# Antibody recognition of an acidic helical site on an ABM domain

A glutamate projecting from a helix lay at the centre of the site on the target, an ABM domain-containing protein from the Terrabacteria group. The binder was an antibody Fv. All structures were computed, and the binding outcomes were judged from those models rather than measured.

Target sequence: MPFMIRFDQGTVTVEQYHAINQGLEDAGQGNPVGREYHVGYIEDDGRLSVVDIWDSMENFETFGETLLPVLEAVGADAGEPRILPVDNIILGQ

Starting design: VH: EVQLQQSGVELVRAGSSVKMSCKASGYDFIKHRINWVKQRPGQGLEWIGYNAPIFSYTTYNEKFKGKTTLTVDKSSNTAYMQLRSLTSEDSAVYFCARGGRKDKRSAWDYWGQGTTLTVSS VL: DIQMTQIPSSLSASLGDRVSISCRASQDIDDDLNWYQQKPDGTIKLLIYFADNLESGVPSRFSGSGSGTDYSLTISNLEQEDIATYFCQQDYDDTATFGGGTKLEIK

This is the structural model for those sequences.
């Protein structure tokens, strides 16, 4: 059962977001197992928030083992994620 | 050495609440789930829920949602379970167990010693 | 919810015997099936993970098998220390369900 993960409670900047993505790439987790979609979006106040779709909580927790050290190294505060079960996904064209 | 040390025996009155602890040591606390299990005398094991400390995520068995609250304190490597509105049905041994992650997937490889709860009328 | 049916509920055997315990899931659980031993003093330990992988430090007389919905724990050459209650557990879909347990006694 897929889950939606929202990182929208932090204070991540656009610059930090790109540094985080680079850190994940450097650790071999640019395309982690089980992440079906990743959307980085800009809030009205300029902060960057994320919506992910993960195929399982187990894969998301495994990814966390790489994500948390990368966040610390960048000095980014992504906040605690909001985790919601997905009822349906309709793909675009 | 991985250890899960649970709090001591609880004797409480019906209608009250209790909070028991599970202190983890010997591993990186945030990298593993802590599961909670109920075992009534002479009965099998019943899963209550887990905390995932890495993201402060909690999942409950639906049966226990109104009865229990599962929390973690990352600074003390301790998981807590609170049971409320206690009845004699809550008298049981309660276990915590670490979820395996790496090559064991979700297997529960280390267990606490159990906390015995007795609810008196 | 995934239901786990474990049989038998109790078992009496002799030292040196070979016994098997059956566990059936209500749906395919993709080998995400574990076996636990609870000693008479109440302590619990993992025996087998992911259907057939032996946990470190567990004697090789324990083995797991099965796939899909049907799984088994086999204990060969029963020893006195094997007196315990055995539980299967699925951990497939972010929930956990235990079988009803099998209490093993030595005659």
């Amino acid at each position: 059962m897929p889950f939606m993960i929202r990182f929208d409670q932090g204070t991540v900047t656009v610059e930090q977001y790109h540094a985080i993505n680079q850190g994940l790439e450097d650790a071999g987790q640019g395309n982690p197992v089980g992440r079906e979609y990743h959307v980085g979006y800009i809030e009205d106040d300029g902060r960057l928030s994320v919506v992910d779709i993960w195929d399982s909580m187990e894969n998301f927790e495994t990814f966390g083992e790489t994500l948390l050290p990368v966040l610390e190294a960048v000095g980014a505060d992504a906040g605690e994620p909001r985790i919601l079960p997905v009822d349906n996904i309709i793909l675009g064209q | 050495e991985v250890q899960l040390q649970q709090s001591g025996v609880e004797l409480v009155r019906a209608g009250s609440s209790v909070k028991m602890s599970c202190k983890a040591s010997g591993y990186d606390f945030i990298k593993h789930r802590i599961n909670w299990v109920k075992q009534r005398p002479g009965q099998g094991l019943e899963w209550i829920g887990y905390n995932a400390p890495i993201f402060s995520y909690t999942t409950y068995n639906e049966k226990f949602k109104g009865k229990t609250t599962l929390t973690v304190d990352k600074s003390s490597n301790t998981a807590y379970m609170q049971l409320r509105s206690l009845t004699s049905e809550d008298s049981a041994v309660y276990f915590c167990a670490r979820g395996g992650r790496k090559d064991k997937r979700s297997a529960w490889d280390y267990w606490g010693q159990g906390t015995t709860l007795t609810v008196s009328s | 919810d995934i239901q786990m049916t474990q049989i038998p509920s109790s078992l009496s055997a002799s030292l040196g015997d070979r016994v098997s315990i059956s566990c059936r899931a209500s749906q395919d659980i993709d080998d995400d099936l574990n076996w636990y031993q609870q000693k008479p003093d109440g302590t619990i330990k993992l025996l087998i993970y992911f259907a057939d992988n032996l946990e470190s430090g567990v004697p090789s007389r324990f083995s797991g098998s099965g796939s899909g919905t049907d799984y088994s724990l086999t204990i060969s050459n029963l020893e006195q220390e094997d007196i315990a209650t055995y539980f299967c557990q699925q951990d497939y879909d972010d929930t956990a369900t235990f079988g009803g347990g099998t209490k093993l006694e030595i005659k």

Numbering is sequential along each chain and follows no antibody scheme. Binder residues are marked heavy or light, and all others belong to the target.

The central glutamate, Glu61, initially formed salt bridges with heavy Arg33 and heavy Arg101. Glu58 and Glu65 flanked it, and the heavy CDR2 loop covered an adjoining nonpolar surface that included Phe7, Phe60 and Pro81. Each step mutated the best design so far, called the incumbent.

## Heavy CDR3 and the tip of heavy CDR2

Step 1, heavy R105S, replaced an arginine that had no stable contact with the target. After this mutation, the binder was predicted to bind about as before, and the incumbent was kept. Serine found no partner either, and a hydrogen bond from heavy Ser56 to Glu80 disappeared. Neither that bond nor the arginine appeared essential.

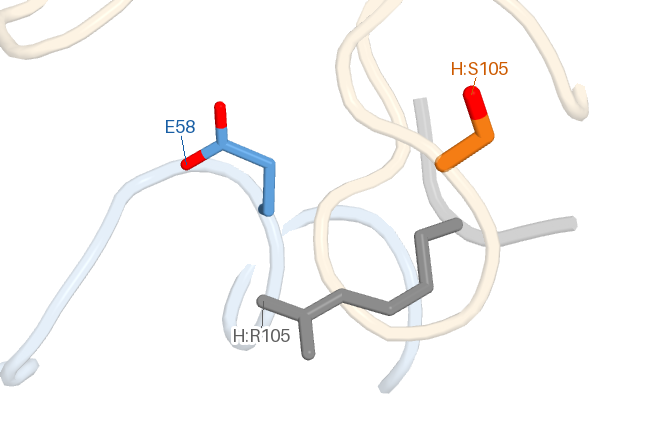
Heavy R105S near target Glu58, with the old side chain gray, the new one orange and target residues blue. Here and below, any dashes link polar atoms that lie close in one sampled model; the text counts only contacts that most of the models share.

Step 2, heavy I54R+F55Y, changed an isoleucine lying against Glu61, Gly64, Glu65 and Leu68, and a phenylalanine touching Phe7, Phe60, Gly64, Leu67 and Pro81. The pair was predicted to strongly disfavor binding and was discarded. The antibody could no longer be placed reliably, so new contacts could not be assigned. Polar groups may have suited this close packing poorly, but the mutations were not separated.

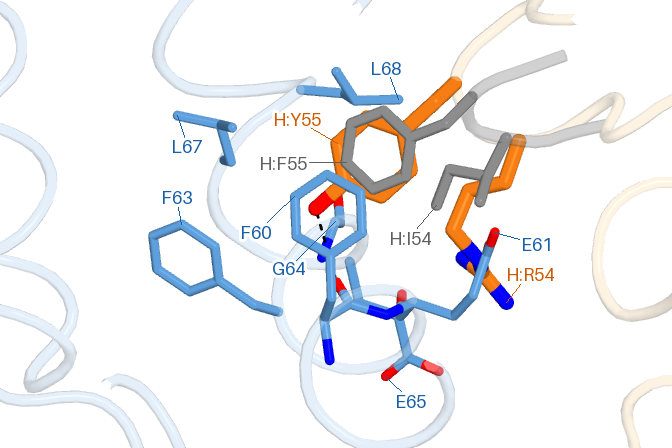
Heavy I54R+F55Y with target Phe60, Glu61, Gly64, Glu65 and Leu68.

Step 3, heavy S106M, replaced a serine that only grazed Glu58. The variant was modelled as a stronger binder and became the incumbent. Methionine rested against Glu58, probably because its longer, flexible side chain could reach the glutamate's aliphatic stem.

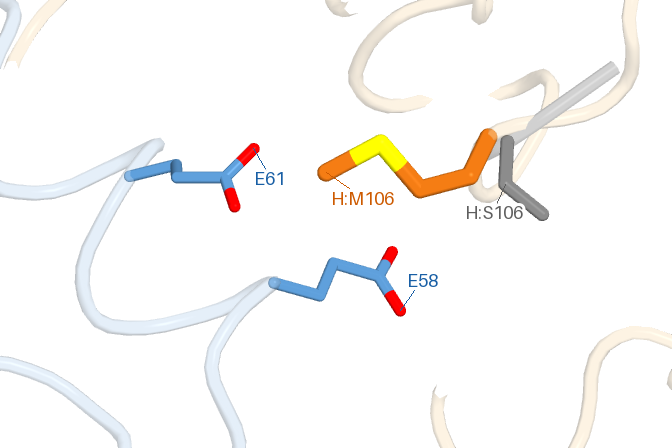
Heavy S106M with target Glu58 and Glu61.

## Heavy CDR2 and the neighbouring light CDR3

Step 4 was heavy Y50A + light D94G. The tyrosine had brushed Met57 and Glu61, while the aspartate had leaned on Met57. Binding was expected to decrease relative to the incumbent, and the pair was dropped. Neither small replacement held a contact, and heavy Phe55 lost touch with Leu67. Lost packing or weaker loop support could have accounted for the decline.

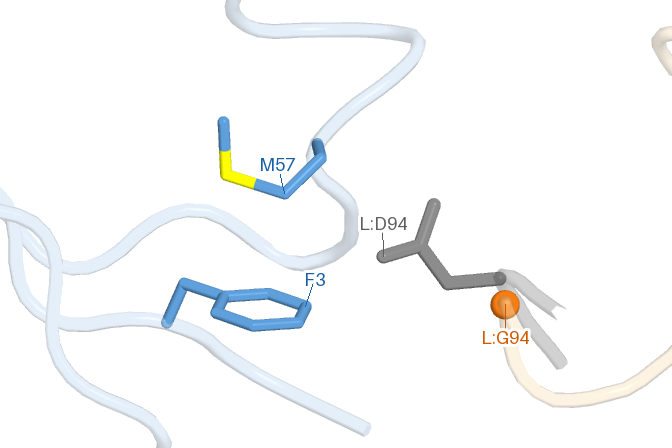
Light D94G with target Phe3 and Met57.

Step 5, heavy F55Y + light D94G, removed the same aspartate from Met57 and altered the ring touching Phe60, Gly64, Leu67 and Pro81. The variant roughly tied with the incumbent on predicted affinity and was not retained. Glycine again made no lasting contact. Tyrosine hydrogen-bonded to the backbone of Phe60 and Gly64 and exchanged contact with Leu67 for Glu61. Tolerance of this pair pointed to heavy I54R and heavy Y50A as the likelier liabilities in steps 2 and 4, although opposing effects might have cancelled here.

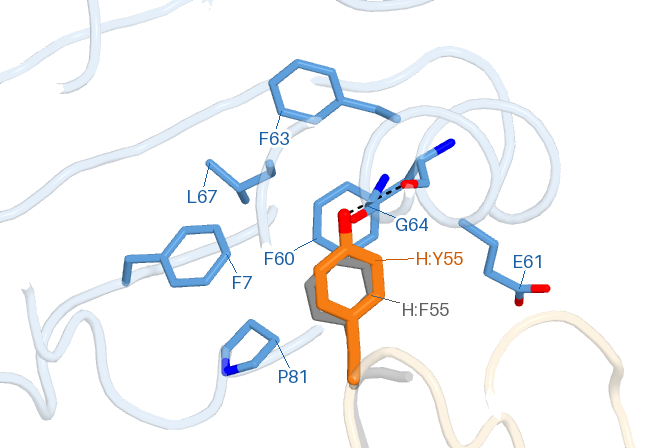
Heavy F55Y with target Phe60, Glu61, Gly64, Leu67 and Pro81.

Step 6, heavy S56D, replaced the serine hydrogen-bonded to Glu80. Afterwards, the binder was expected to bind much as before, and the incumbent stood. Aspartate touched Glu80 without the hydrogen bond. Exposure to solvent may have softened the repulsion between the acids.

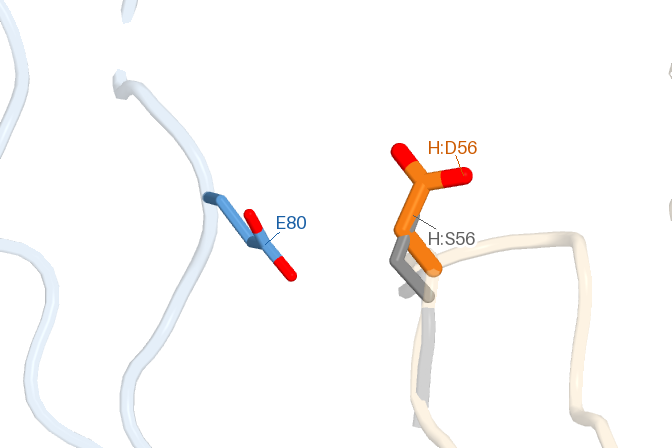
Heavy S56D with target Glu80.

Step 7, heavy Y57L, changed a tyrosine resting on Met57 and Ile83. The mutation had an essentially neutral influence on computed binding and was not carried forward. Leucine kept only the Ile83 contact, suggesting that a smaller nonpolar group could suffice.

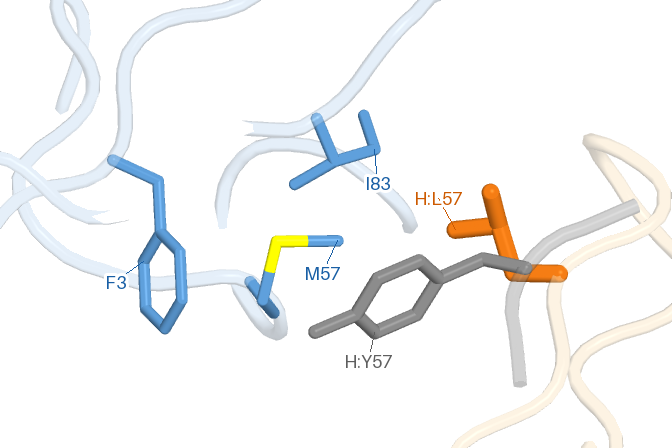
Heavy Y57L with target Phe3, Met57 and Ile83.

Step 8, heavy A52Y, enlarged an alanine that sat against Glu61. Set against the incumbent, the variant was predicted to be a far weaker binder and was rejected. No dependable arrangement of the complex emerged. A space that fitted a methyl group probably could not accommodate an aromatic ring.

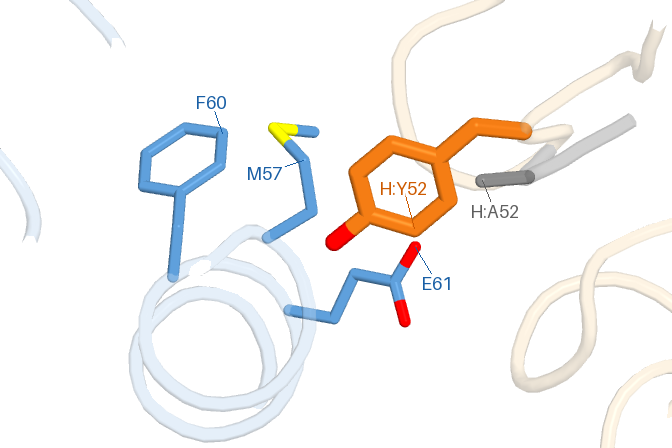
Heavy A52Y with target Met57, Phe60 and Glu61.

Step 9, heavy F55W, enlarged the ring contacting Phe60, Gly64, Leu67 and Pro81. Binding was expected to increase greatly, and this variant became the incumbent. Tryptophan spread across Phe7, Phe60, Glu61, Gly64, Leu68 and Pro81 and hydrogen-bonded to the Phe60 backbone. Glycine leaves room on a helix surface, and the broad indole plausibly filled the space over Gly64. Tyrosine had also bonded to the backbone in step 5 without a net gain, so shape and coverage seemed the better explanation.

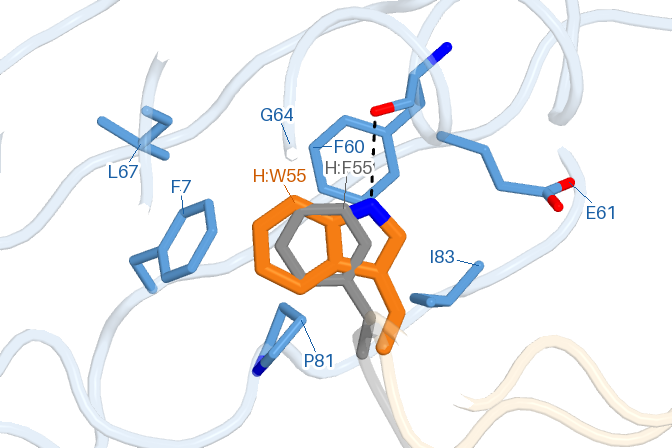
Heavy F55W with target Phe7, Phe60, Glu61, Gly64 and Pro81.

## The flanks at Glu65 and Glu80

Step 10, heavy R101N, replaced an arginine that now formed a salt bridge with Glu65. Predicted affinity was about tied with that of the incumbent, which remained. Asparagine made no persistent contact, while heavy Ser56 regained its hydrogen bond to Glu80. The salt bridge apparently contributed little, as is common for exposed ion pairs.

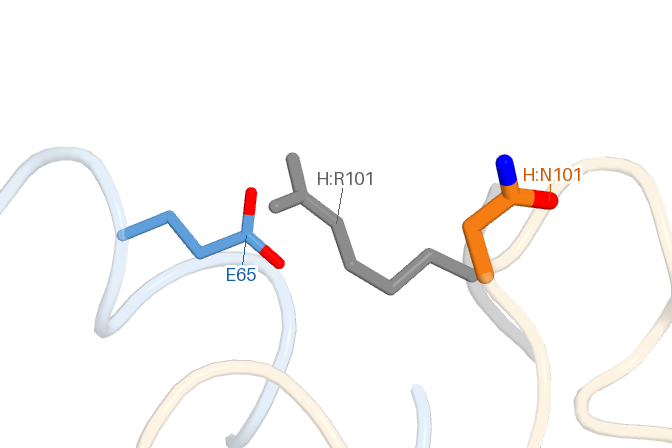
Heavy R101N with target Glu65.

Step 11, heavy S56F, changed a serine that only skimmed Glu80 in the incumbent. The resulting binder was predicted to bind more loosely and was set aside. Phenylalanine made similarly marginal contact with Glu80, so the contacts did not explain the loss.

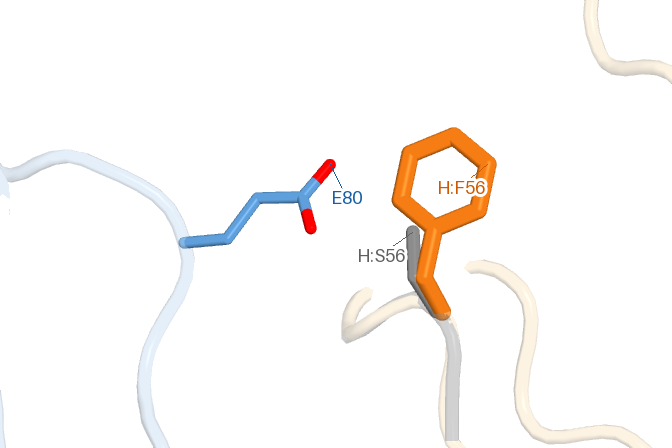
Heavy S56F with target Glu80.

Step 12, heavy K31Y + light D91N, replaced a lysine lying against Glu65 and an aspartate with no regular target partner. Together, the mutations favored modelled binding, and both entered the incumbent. Tyrosine kept the Glu65 contact, and asparagine remained unengaged. Elsewhere, heavy Ser56 hydrogen-bonded to Glu80 and heavy Lys102 to Asn59, while heavy Ile54 lost contact with Glu65. Aromatic packing or small loop adjustments may have helped, but neither mutation could be credited alone.

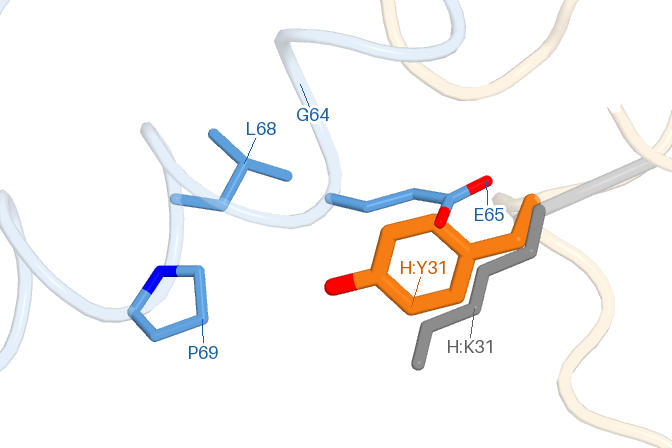
Heavy K31Y with target Gly64, Glu65, Leu68 and Pro69.

## The helix face from Met57 to Glu65

Step 13, heavy R33N, replaced the arginine that lay against Glu61 and paired with its charge. The variant was computed to be a much weaker binder than the incumbent and was discarded. Asparagine offered Glu61 only a hydrogen bond. Heavy Ile54 also lost contact with Glu61, and hydrogen bonds vanished from heavy Lys102 to Asn59 and from light Asp93 to the Met1 backbone. The arginine's charge and reach probably anchored the surrounding interface.

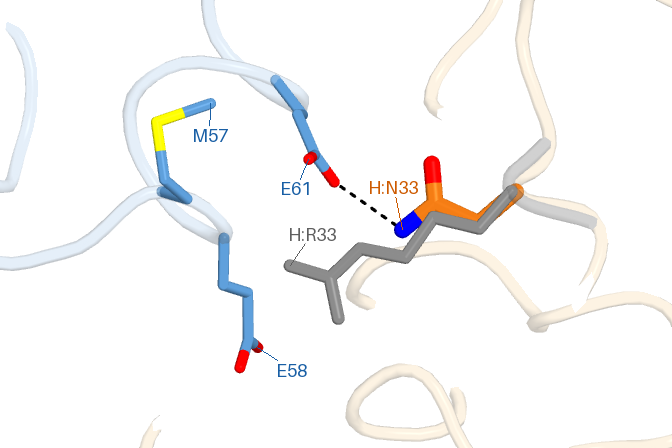
Heavy R33N with target Met57, Glu58 and Glu61.

Step 14, heavy Y57R, changed the tyrosine covering Met57 and Ile83. Binding was expected to fall sharply, and the incumbent was kept. Arginine preserved both contacts and added Phe3, so lost contact was not the explanation. Since leucine had been tolerated, the likely cost was placing a charge among nonpolar side chains.

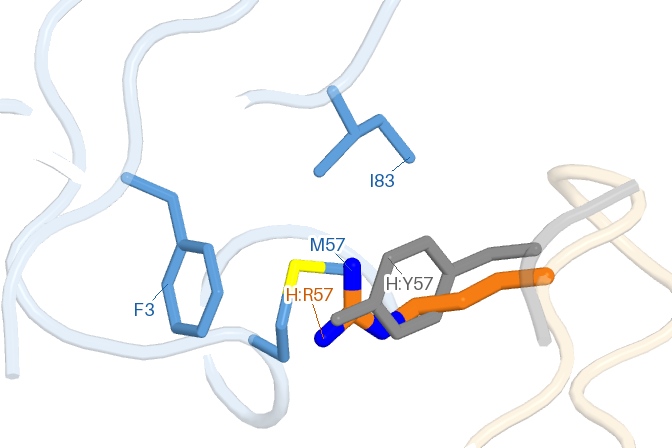
Heavy Y57R with target Phe3, Met57 and Ile83.

Step 15, heavy R101K, exchanged the arginine that touched Glu65 and formed a salt bridge with it. The variant approximately matched the incumbent on predicted affinity and was not adopted. Lysine reproduced both interactions. Together with the asparagine result, this suggested a permissive position.

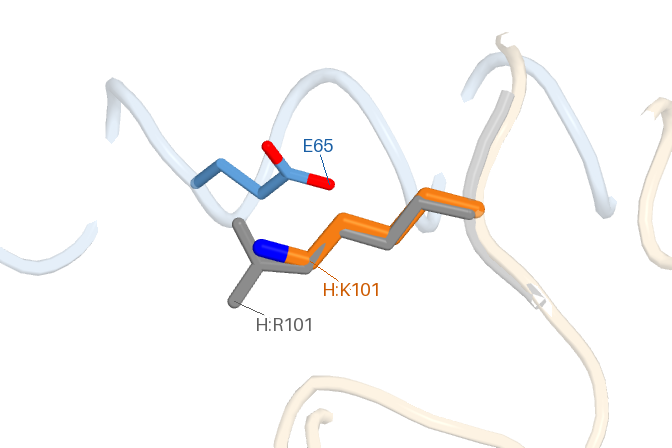
Heavy R101K with target Glu65.

## The interface as a whole

The best design carried heavy K31Y+F55W+S106M and light D91N. It was predicted to bind far better than the starting design, and its interface was modelled with confidence.

Final design: VH: EVQLQQSGVELVRAGSSVKMSCKASGYDFIYHRINWVKQRPGQGLEWIGYNAPIWSYTTYNEKFKGKTTLTVDKSSNTAYMQLRSLTSEDSAVYFCARGGRKDKRMAWDYWGQGTTLTVSS VL: DIQMTQIPSSLSASLGDRVSISCRASQDIDDDLNWYQQKPDGTIKLLIYFADNLESGVPSRFSGSGSGTDYSLTISNLEQEDIATYFCQQNYDDTATFGGGTKLEIK

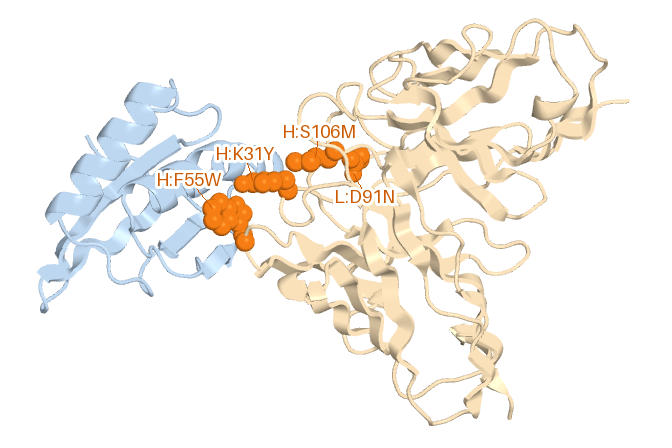
The final complex, with the target pale blue, the binder pale orange and side chains that differ from the start as orange spheres.

The predictions favored an interface built on arginine at heavy 33, paired with Glu61, and tryptophan at heavy 55, covering the surface around Phe60 and Gly64. Around these, they favored a small residue at heavy 52, an uncharged, hydrophobic one at heavy 57, and methionine at heavy 106 against Glu58. Evidence for heavy Ile54, heavy Tyr50, and heavy Tyr31 with light Asn91 came only from paired mutations.

Despite the site's acidity, positive charge was not uniformly useful: it appeared important at heavy 33 but dispensable at heavy 101. The models argued against bulky rings at heavy 52 and 56, and against arginine at heavy 57 and probably heavy 54.